Client: The target is UPF0102 protein EYQ05_04535 from Pseudomonadota, and the chain shown may be only one domain of it. The binder is a nanobody of 122 residues. Both are numbered sequentially along the chain shown.
Target: MDKRLCNSRYKRRPPGSHHWSEDIAAEFLQRQGLVLLVTNYRNRTGEIDLIMSDDQTLVFVEVKQRRDSQFGRPEESVDIAKQAKLRRTAASYLQRNDRLQSWTCRFDVVAITGSPHAPVCRWIQNAFH
Starting nanobody: QVQLAESGGGLVQAGGSLRLSCAASGRNFRAPYMGWFRQAPGKERDFVAGIYWDDGRTYYADSVKGRFTITRDNYKNTLYLQMDSLKPEDTAVYYCKGFVDDLSLNPLYNVWGQGTLVTVSS

Modelled complex:
């Protein structure tokens, strides 16, 4: 599994920004070499936390901030209804960005625990289809 | 199509320095992101450093932070990697990568250079 712990500190979020965990996830993925294309993509069908490029693959990222379970790692799965919403929203993004329609796509999860000062990231590639 | 050409690799003693260059060429293009990756023998290609055109944000792999500096001349479309305090584990082929907006070629794409070898001897 391509699980990687993030080691960057959360920096002060600019006014009007979304949740700190999304900034941490974006920074973590950029340090893995992914290129950030869009944050907080929204349309009528839903929202996607991050849209990234990994070579010629569009990567749609769900950022989950979870409390640790008493026996370890946070829940990293995305429920079926949320998966369907993410797929519809990703399809809408592709329809509006014809220059990217030939790219392959995948859905990833970045699960974040801890605090903004000491975050722990887990990256689950191809979390669902 | 946009092409990337790396230069500046070579043999250097541990503790030494090298500067890599990557020239981007093509007609009427932008490169919103450029970065350096490296591949040691028998290993996967690993991220080294990246820089964004719009605000100059930079990102470094933990293994090179504080020793390597990525810079970019947007006027010349040239990416640089200053490598100081080199170690034998920095030995690899170094590749330049660009995320390219090339209006002549729709869609957008990522492009790689051919690589330049850096060897750090003990």
């Amino acid at each position: 599994m391509d699980k990687r712990l993030c080691n960057s500190r959360y920096k002060r979020r600019p006014p009007g920004s979304h949740h700190w965990s999304e900034d941490i996830a974006a920074e973590f993925l950029q340090r893995q070499g992914l290129v950030l294309l869009v944050t907080n993509y929204r349309n009528r069908t839903g929202e996607i936390d991050l849209i990234m490029s990994d070579d010629q693959t569009l990567v749609f990222v769900e950022v989950k901030q979870r409390r640790d379970s008493q026996f370890g790692r946070p829940e990293e799965s995305v429920d079926i209804a949320k998966q369907a919403k993410l797929r519809r929203t990703a399809a809408s993004y592709l329809q509006r960005n014809d220059r990217l329609q030939s790219w392959t796509c995948r859905f990833d999860v970045v699960a974040i625990t801890g605090s903004p000062h000491a975050p722990v990231c887990r990256w689950i590639q191809n979390a669902f289809h | 199509q946009v092409q990337l050409a790396e230069s500046g690799g070579g043999l250097v003693q541990a503790g030494g320095s090298l500067r890599l260059s990557c020239a981007a060429s093509g007609r009427n293009f932008r490169a919103p992101y450029m970065g350096w990756f490296r591949q040691a023998p028998g290993k996967e290609r690993d991220f080294v450093a990246g820089i964004y055109w719009d605000d100059g944000r930079t990102y470094y792999a933990d293994s090179v932070k504080g020793r390597f500096t990525i810079t970019r001349d947007n006027y010349k479309n040239t990416l640089y990697l200053q490598m100081d305090s080199l170690k034998p584990e920095d030995t690899a082929v170094y590749y330049c990568k660009g995320f390219v907006d090339d209006l002549s070629l729709n869609p957008l794409y990522n492009v790689w250079g051919q690589g330049t070898l850096v060897t750090v001897s003990s």
Where does the nanobody sit?

Consultant: The modelled site combines a helix end (target Glu27, Gln30, Arg31), the loop and strand after it (Gly33 to Leu37), a second strand and loop (Ser53, Asp55, Gln56) and a third loop (Arg99, Leu100, Trp103). It is therefore part greasy, part polar, with charges of both signs. In the starting binder, Tyr33 of CDR1 packs against Val35, while Phe37 and Phe47 of the framework reach Gly33. Tyr52 and Tyr59 of CDR2 cover the helix end, and CDR3 spans the other two regions.

Client: How are the effects judged?

Consultant: Every structure here is computed, and every effect is read from a structure prediction model's confidence in the interface; nothing is measured.

Client: Starting in CDR3, what does p.Tyr109Leu do?

Consultant: Binder Tyr109 only grazes target Gln56 and Trp103. Even so, the substitution is strongly disfavored by the calculation, and the working design keeps its tyrosine. The model no longer settles on a reliable placement, so there are no new contacts to compare. Such slight contacts don't explain so large a loss.

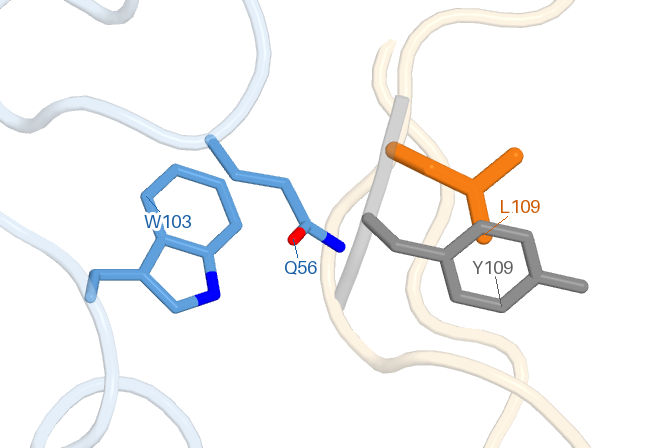
Close-up of p.Tyr109Leu near target Gln56 and Trp103, with the old side chain gray, the new one orange and the target's residues blue. Each close-up shows one of several predicted models, with close polar atoms joined by dashes; some don't hold up in repeat predictions, and the text doesn't count them.

Client: And p.Tyr109Val, at the same position?

Consultant: The starting point is again a tyrosine lightly touching Gln56 and Trp103. Predicted binding is greatly reduced, and this design is dropped too. No dependable placement emerges. Valine, like leucine, lacks the aromatic ring and hydroxyl, which may matter, though the contacts alone don't show how.

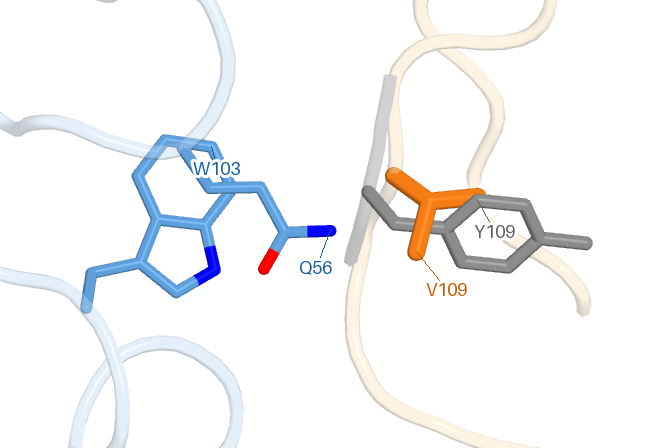
Close-up of p.Tyr109Val near target Gln56 and Trp103.

Client: What about three CDR3 substitutions together: p.Asp101Pro, p.Leu108Tyr and p.Asn110Asp?

Consultant: Asp101 forms a salt bridge with target Arg99. Leu108 pairs backbone to backbone with Arg99, packs against Arg99 and Leu100, and makes a backbone hydrogen bond to Trp103. The Asn110 side chain hydrogen-bonds to Ser53 and to the backbone of Asp55. The trio ranks far lower than the working design, which stays unchanged, and the binder loses its well-defined placement. Proline cannot form the salt bridge, a likely contributor, but the three effects can't be separated.

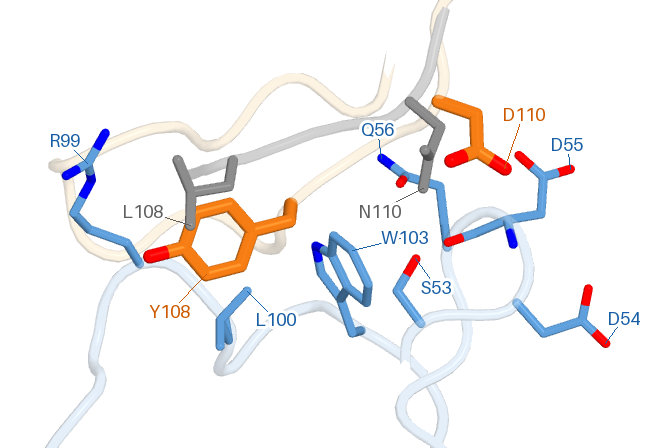
Close-up of p.Leu108Tyr and p.Asn110Asp, laid onto the earlier design's pose, near target Ser53, Asp54, Asp55, Gln56, Arg99, Leu100 and Trp103.

Client: Now p.Asp101Arg alone?

Consultant: This replaces the acidic partner of target Arg99 with a basic residue. It is predicted to be strongly deleterious, so Asp101 stays. The model finds no trustworthy arrangement. The probable reason is charge: arginine facing arginine should repel where aspartate attracted.

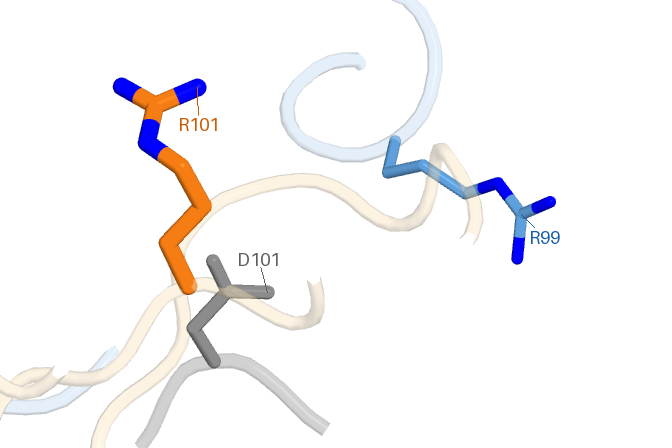
Close-up of p.Asp101Arg near target Arg99.

Client: Next, p.Phe99Leu, also in CDR3?

Consultant: Phe99 packs against target Leu37 and Trp103. With leucine, the modelled interface improves greatly, and the substitution is carried forward. Leu99 keeps Trp103 but gives up Leu37. Elsewhere, Tyr52 now packs against Val35, while Asn110 loses its hydrogen bond to Ser53. A smaller greasy side chain may suit this spot better, though the contact changes are mixed and don't account for the size of the gain.

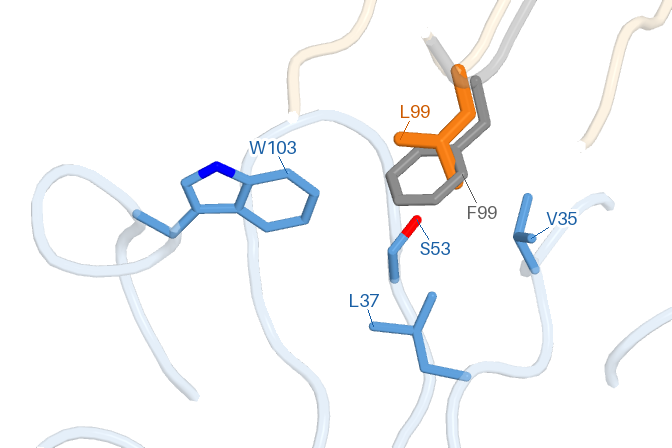
Close-up of p.Phe99Leu near target Val35, Leu37, Ser53 and Trp103.

Client: With Leu99 in place, how does p.Tyr109Leu fare?

Consultant: Tyr109 still makes only light contact with Gln56 and Trp103. The design ranks far lower than the new working design, so tyrosine remains. Leu109 grazes Gln56 alone, and the whole binder shifts on the target. Leu108 gains a backbone pairing with Arg99, which evidently doesn't compensate. Losing the aromatic side chain may contribute, but the contacts leave much unexplained.

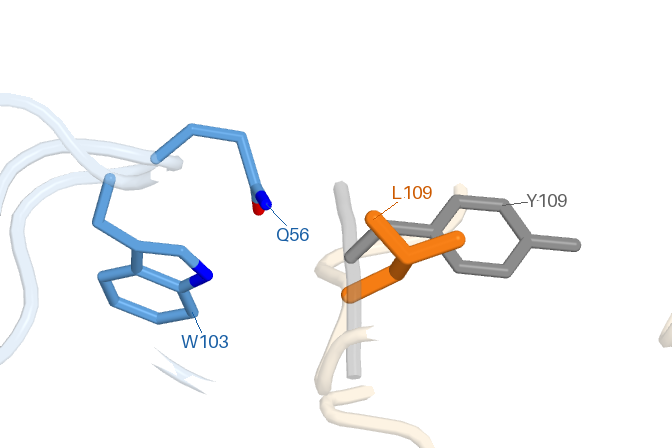
Close-up of p.Tyr109Leu, in the design carrying Leu99, near target Gln56 and Trp103.

Client: Moving to CDR1, what happens with p.Ala31Ile?

Consultant: Ala31 has no steady contact with the target. The modelled interface improves, plainly though less than with Leu99, and Ile31 joins the working design. It doesn't touch the target either. The one recorded gain is at a distance, where Leu108 pairs backbone to backbone with target Arg99. Any benefit is presumably indirect, and the contacts don't show its route.

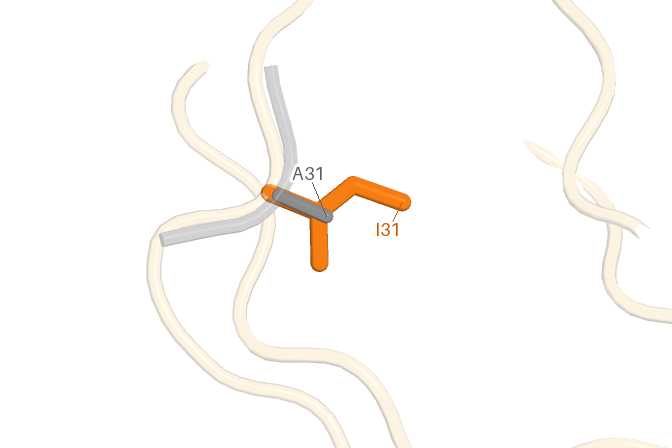
Close-up of p.Ala31Ile, with no target residue close enough to be drawn.

Client: In CDR2, what does p.Tyr59Ala do?

Consultant: Tyr59 packs against Glu27 and Gln30 on the target's helix and hydrogen-bonds to Gln30. Predicted binding is severely reduced by alanine, so the tyrosine is retained. Ala59 still packs on Gln30, but the contact with Glu27 and the hydrogen bond are gone, and the binder moves. Alanine is probably too small, and lacks the hydroxyl, to hold this helix end.

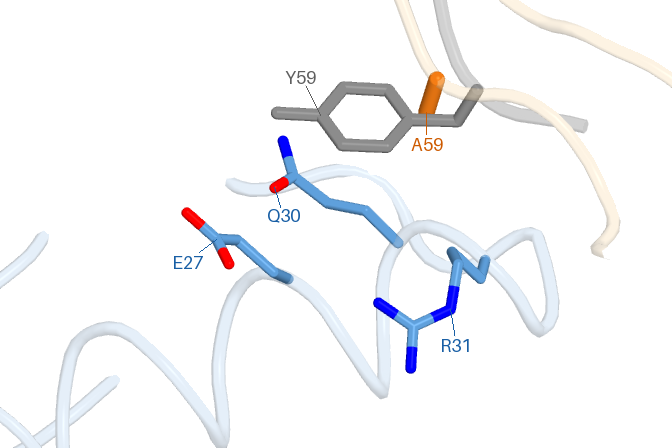
Close-up of p.Tyr59Ala near target Glu27, Gln30 and Arg31.

Client: And p.Tyr52Met, also in CDR2?

Consultant: Tyr52 packs against target Gln30 and Val35, and its side chain hydrogen-bonds to Gln30 and to the backbone of Leu36. Methionine is heavily disfavored by the calculation, and Tyr52 stays. The predicted placement becomes unreliable. Methionine can supply greasy contact but not the hydroxyl's hydrogen bonds, a plausible reason for the loss.

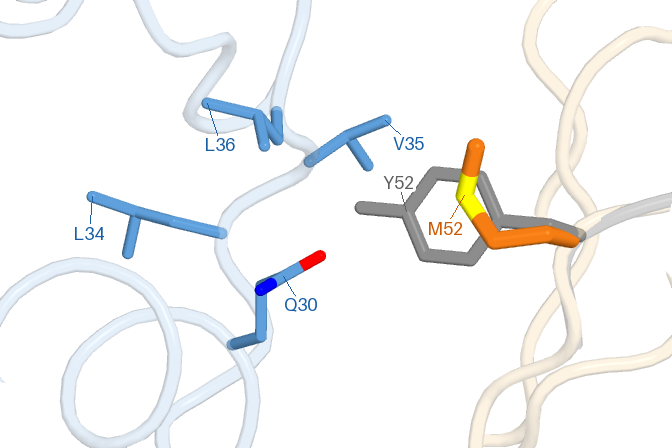
Close-up of p.Tyr52Met, laid onto the earlier design's pose, near target Gln30, Leu34, Val35 and Leu36.

Client: What if p.Tyr59His, p.Asp102Leu and p.Leu108Pro come together?

Consultant: Tyr59 holds Glu27 and Gln30, Asp102 lightly touches Arg99, and Leu108 packs against Leu100 while its backbone bonds with Arg99 and Trp103. The modelled interface deteriorates sharply, and none of the three is kept. No firm placement survives. Proline restricts backbone hydrogen bonding, which could hurt at 108, but the combination doesn't reveal which substitution does the damage.

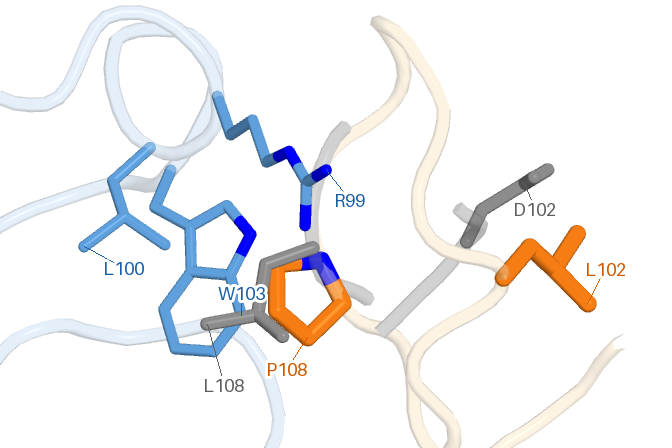
Close-up of p.Leu108Pro and p.Asp102Leu near target Arg99, Leu100 and Trp103.

Client: Back at position 59, what about p.Tyr59Glu?

Consultant: The tyrosine being replaced packs on Glu27 and Gln30 and hydrogen-bonds to Gln30. The substitution is predicted to be highly deleterious and goes no further. The model can't place this variant with any certainty. Glutamate removes the aromatic ring and brings a negative charge towards target Glu27, so repulsion is a likely factor.

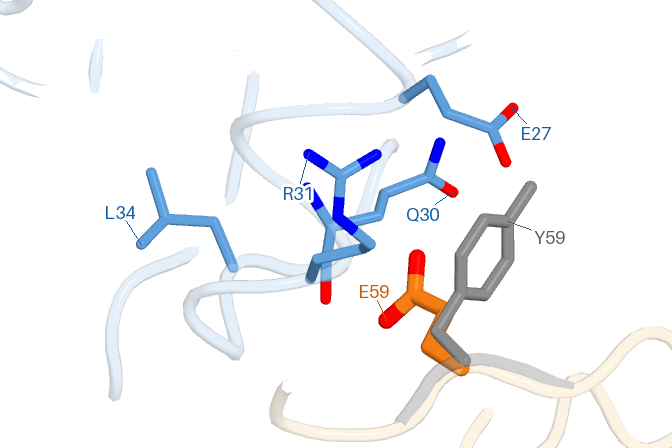
Close-up of p.Tyr59Glu, laid onto the earlier design's pose, near target Glu27, Gln30, Arg31 and Leu34.

Client: And p.Leu99Val, in CDR3?

Consultant: Leu99 packs against target Trp103. Valine ranks far lower, so leucine stays in the working design. Again there is no settled placement to examine. Valine is greasy too, but smaller, and may fill the space beside Trp103 less well.

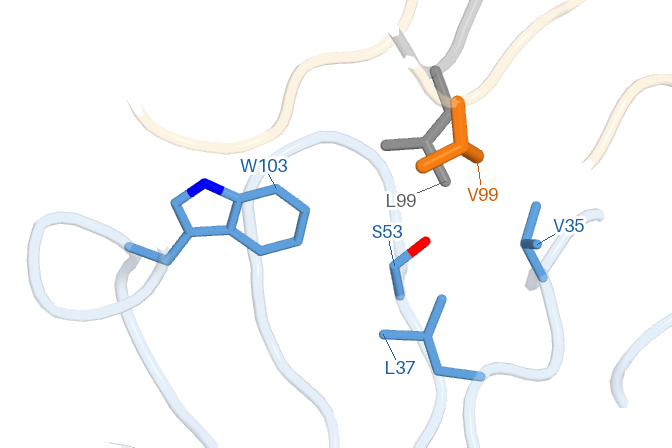
Close-up of p.Leu99Val near target Val35, Leu37, Ser53 and Trp103.

Client: Consider another CDR3 trio: p.Val100Ile, p.Pro107Leu and p.Tyr109Leu.

Consultant: Val100 has no steady target contact, Pro107 brushes Arg99, and Tyr109 brushes Gln56 and Trp103. Together they are favored by the calculation, a plain improvement, and all three are carried forward. Leu107 now packs against Arg99, Leu109 touches only Gln56, and Ile100 still has no steady contact. The firmer contact at 107 may help, but no single substitution can take the credit. Leu109, costly on its own in earlier backgrounds, is evidently tolerated in this company.

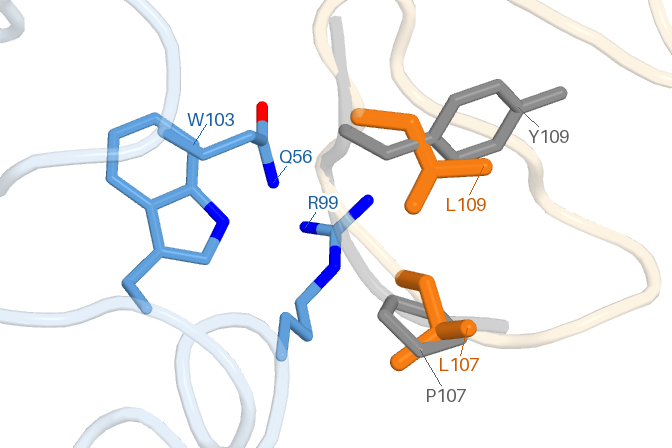
Close-up of p.Pro107Leu and p.Tyr109Leu near target Gln56, Arg99 and Trp103.

Client: What does adding acid do: p.Asn106Asp, p.Leu107Glu and p.Asn110Asp?

Consultant: Asn106 barely reaches Arg99, and Leu107 packs against it. Asn110 packs on Asp55 and Gln56, and hydrogen-bonds to both. Predicted binding is essentially unchanged, so the working design stands. Asp106 gains a salt bridge with Arg99, but Glu107 loses most of its contact there. Asp110 keeps hydrogen bonds to Asp55 and Gln56 while setting a like charge near Asp55. Gains and losses may cancel, though the trio can't prove it.

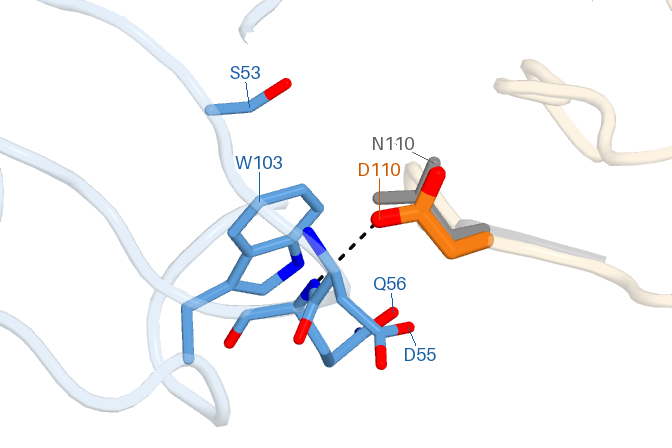
Close-up of p.Asn110Asp near target Ser53, Asp55, Gln56 and Trp103.

Client: And p.Asn106Gln by itself?

Consultant: The asparagine makes only faint contact with Arg99. The substitution is predicted to be neutral, and Asn106 is kept. Gln106 touches Arg99 just as lightly, while neighboring Leu107 also packs against target Gln101. Swapping one uncharged polar side chain for a slightly longer one probably changes little here.

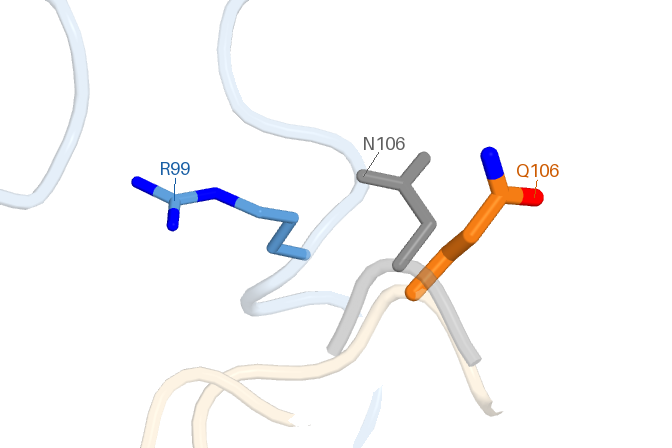
Close-up of p.Asn106Gln near target Arg99.

Client: What about p.Leu107Arg?

Consultant: Leu107 packs against target Arg99. The arginine design ranks level with the working design and doesn't replace it. Arg107 packs on Gln101 instead of Arg99. Like charges may discourage the old contact, with the new one making up for it.

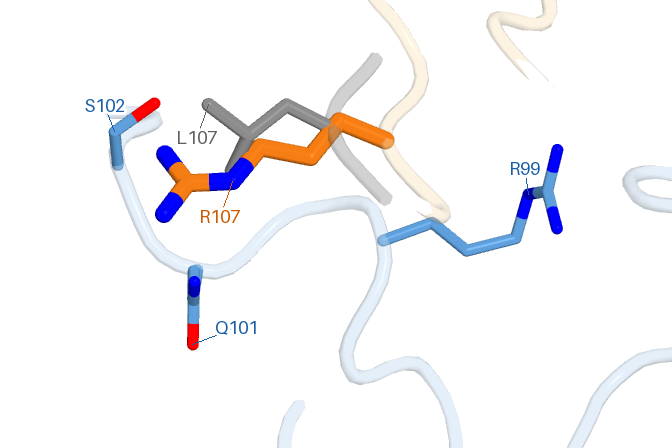
Close-up of p.Leu107Arg near target Arg99, Gln101 and Ser102.

Client: Which design is best overall?

Consultant: The one carrying p.Ala31Ile, p.Phe99Leu, p.Val100Ile, p.Pro107Leu and p.Tyr109Leu. It ranks far above the starting nanobody, and its modelled interface is confident, though whether it really binds is unknown.
Best design: QVQLAESGGGLVQAGGSLRLSCAASGRNFRIPYMGWFRQAPGKERDFVAGIYWDDGRTYYADSVKGRFTITRDNYKNTLYLQMDSLKPEDTAVYYCKGLIDDLSLNLLLNVWGQGTLVTVSS

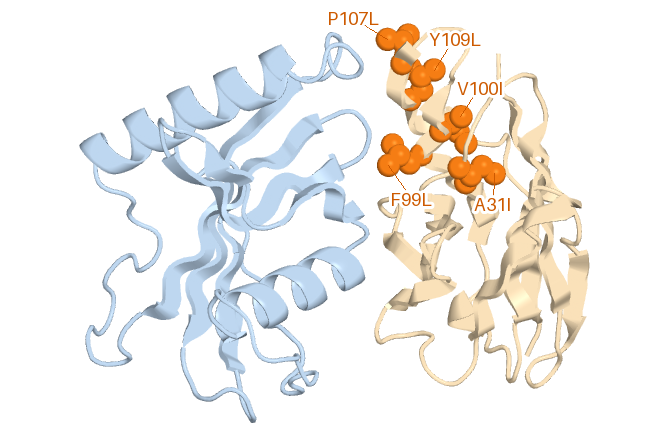
The whole final complex, with the target pale blue, the binder pale orange and the side chains that differ from the start as orange spheres.

Client: So what does this target want from a binder?

Consultant: The predictions favor tyrosine at 52 and 59, where an aromatic ring and a hydroxyl serve the helix end and adjoining strand. Methionine at 52, and alanine or glutamate at 59, are best avoided. Position 99 favors leucine beside Trp103, over both larger phenylalanine and smaller valine. Position 101 calls for an acid facing Arg99, and a basic residue there is to be avoided.

Leu108 and Asn110 carry many of the modelled contacts, but their substitutions were tried only in groups. Both trios that altered Leu108 fail, which argues for caution rather than proof. Aspartate at 110 appears in one failing trio and one neutral one, so its own effect is open. Positions 106 and 107 look forgiving: glutamine at 106 and arginine at 107 are each neutral in the final background. Leucine at 109 depends on context, failing alone but accepted alongside Ile100 and Leu107. Finally, Ile31 is a reminder that a residue with no steady target contact can still improve the prediction.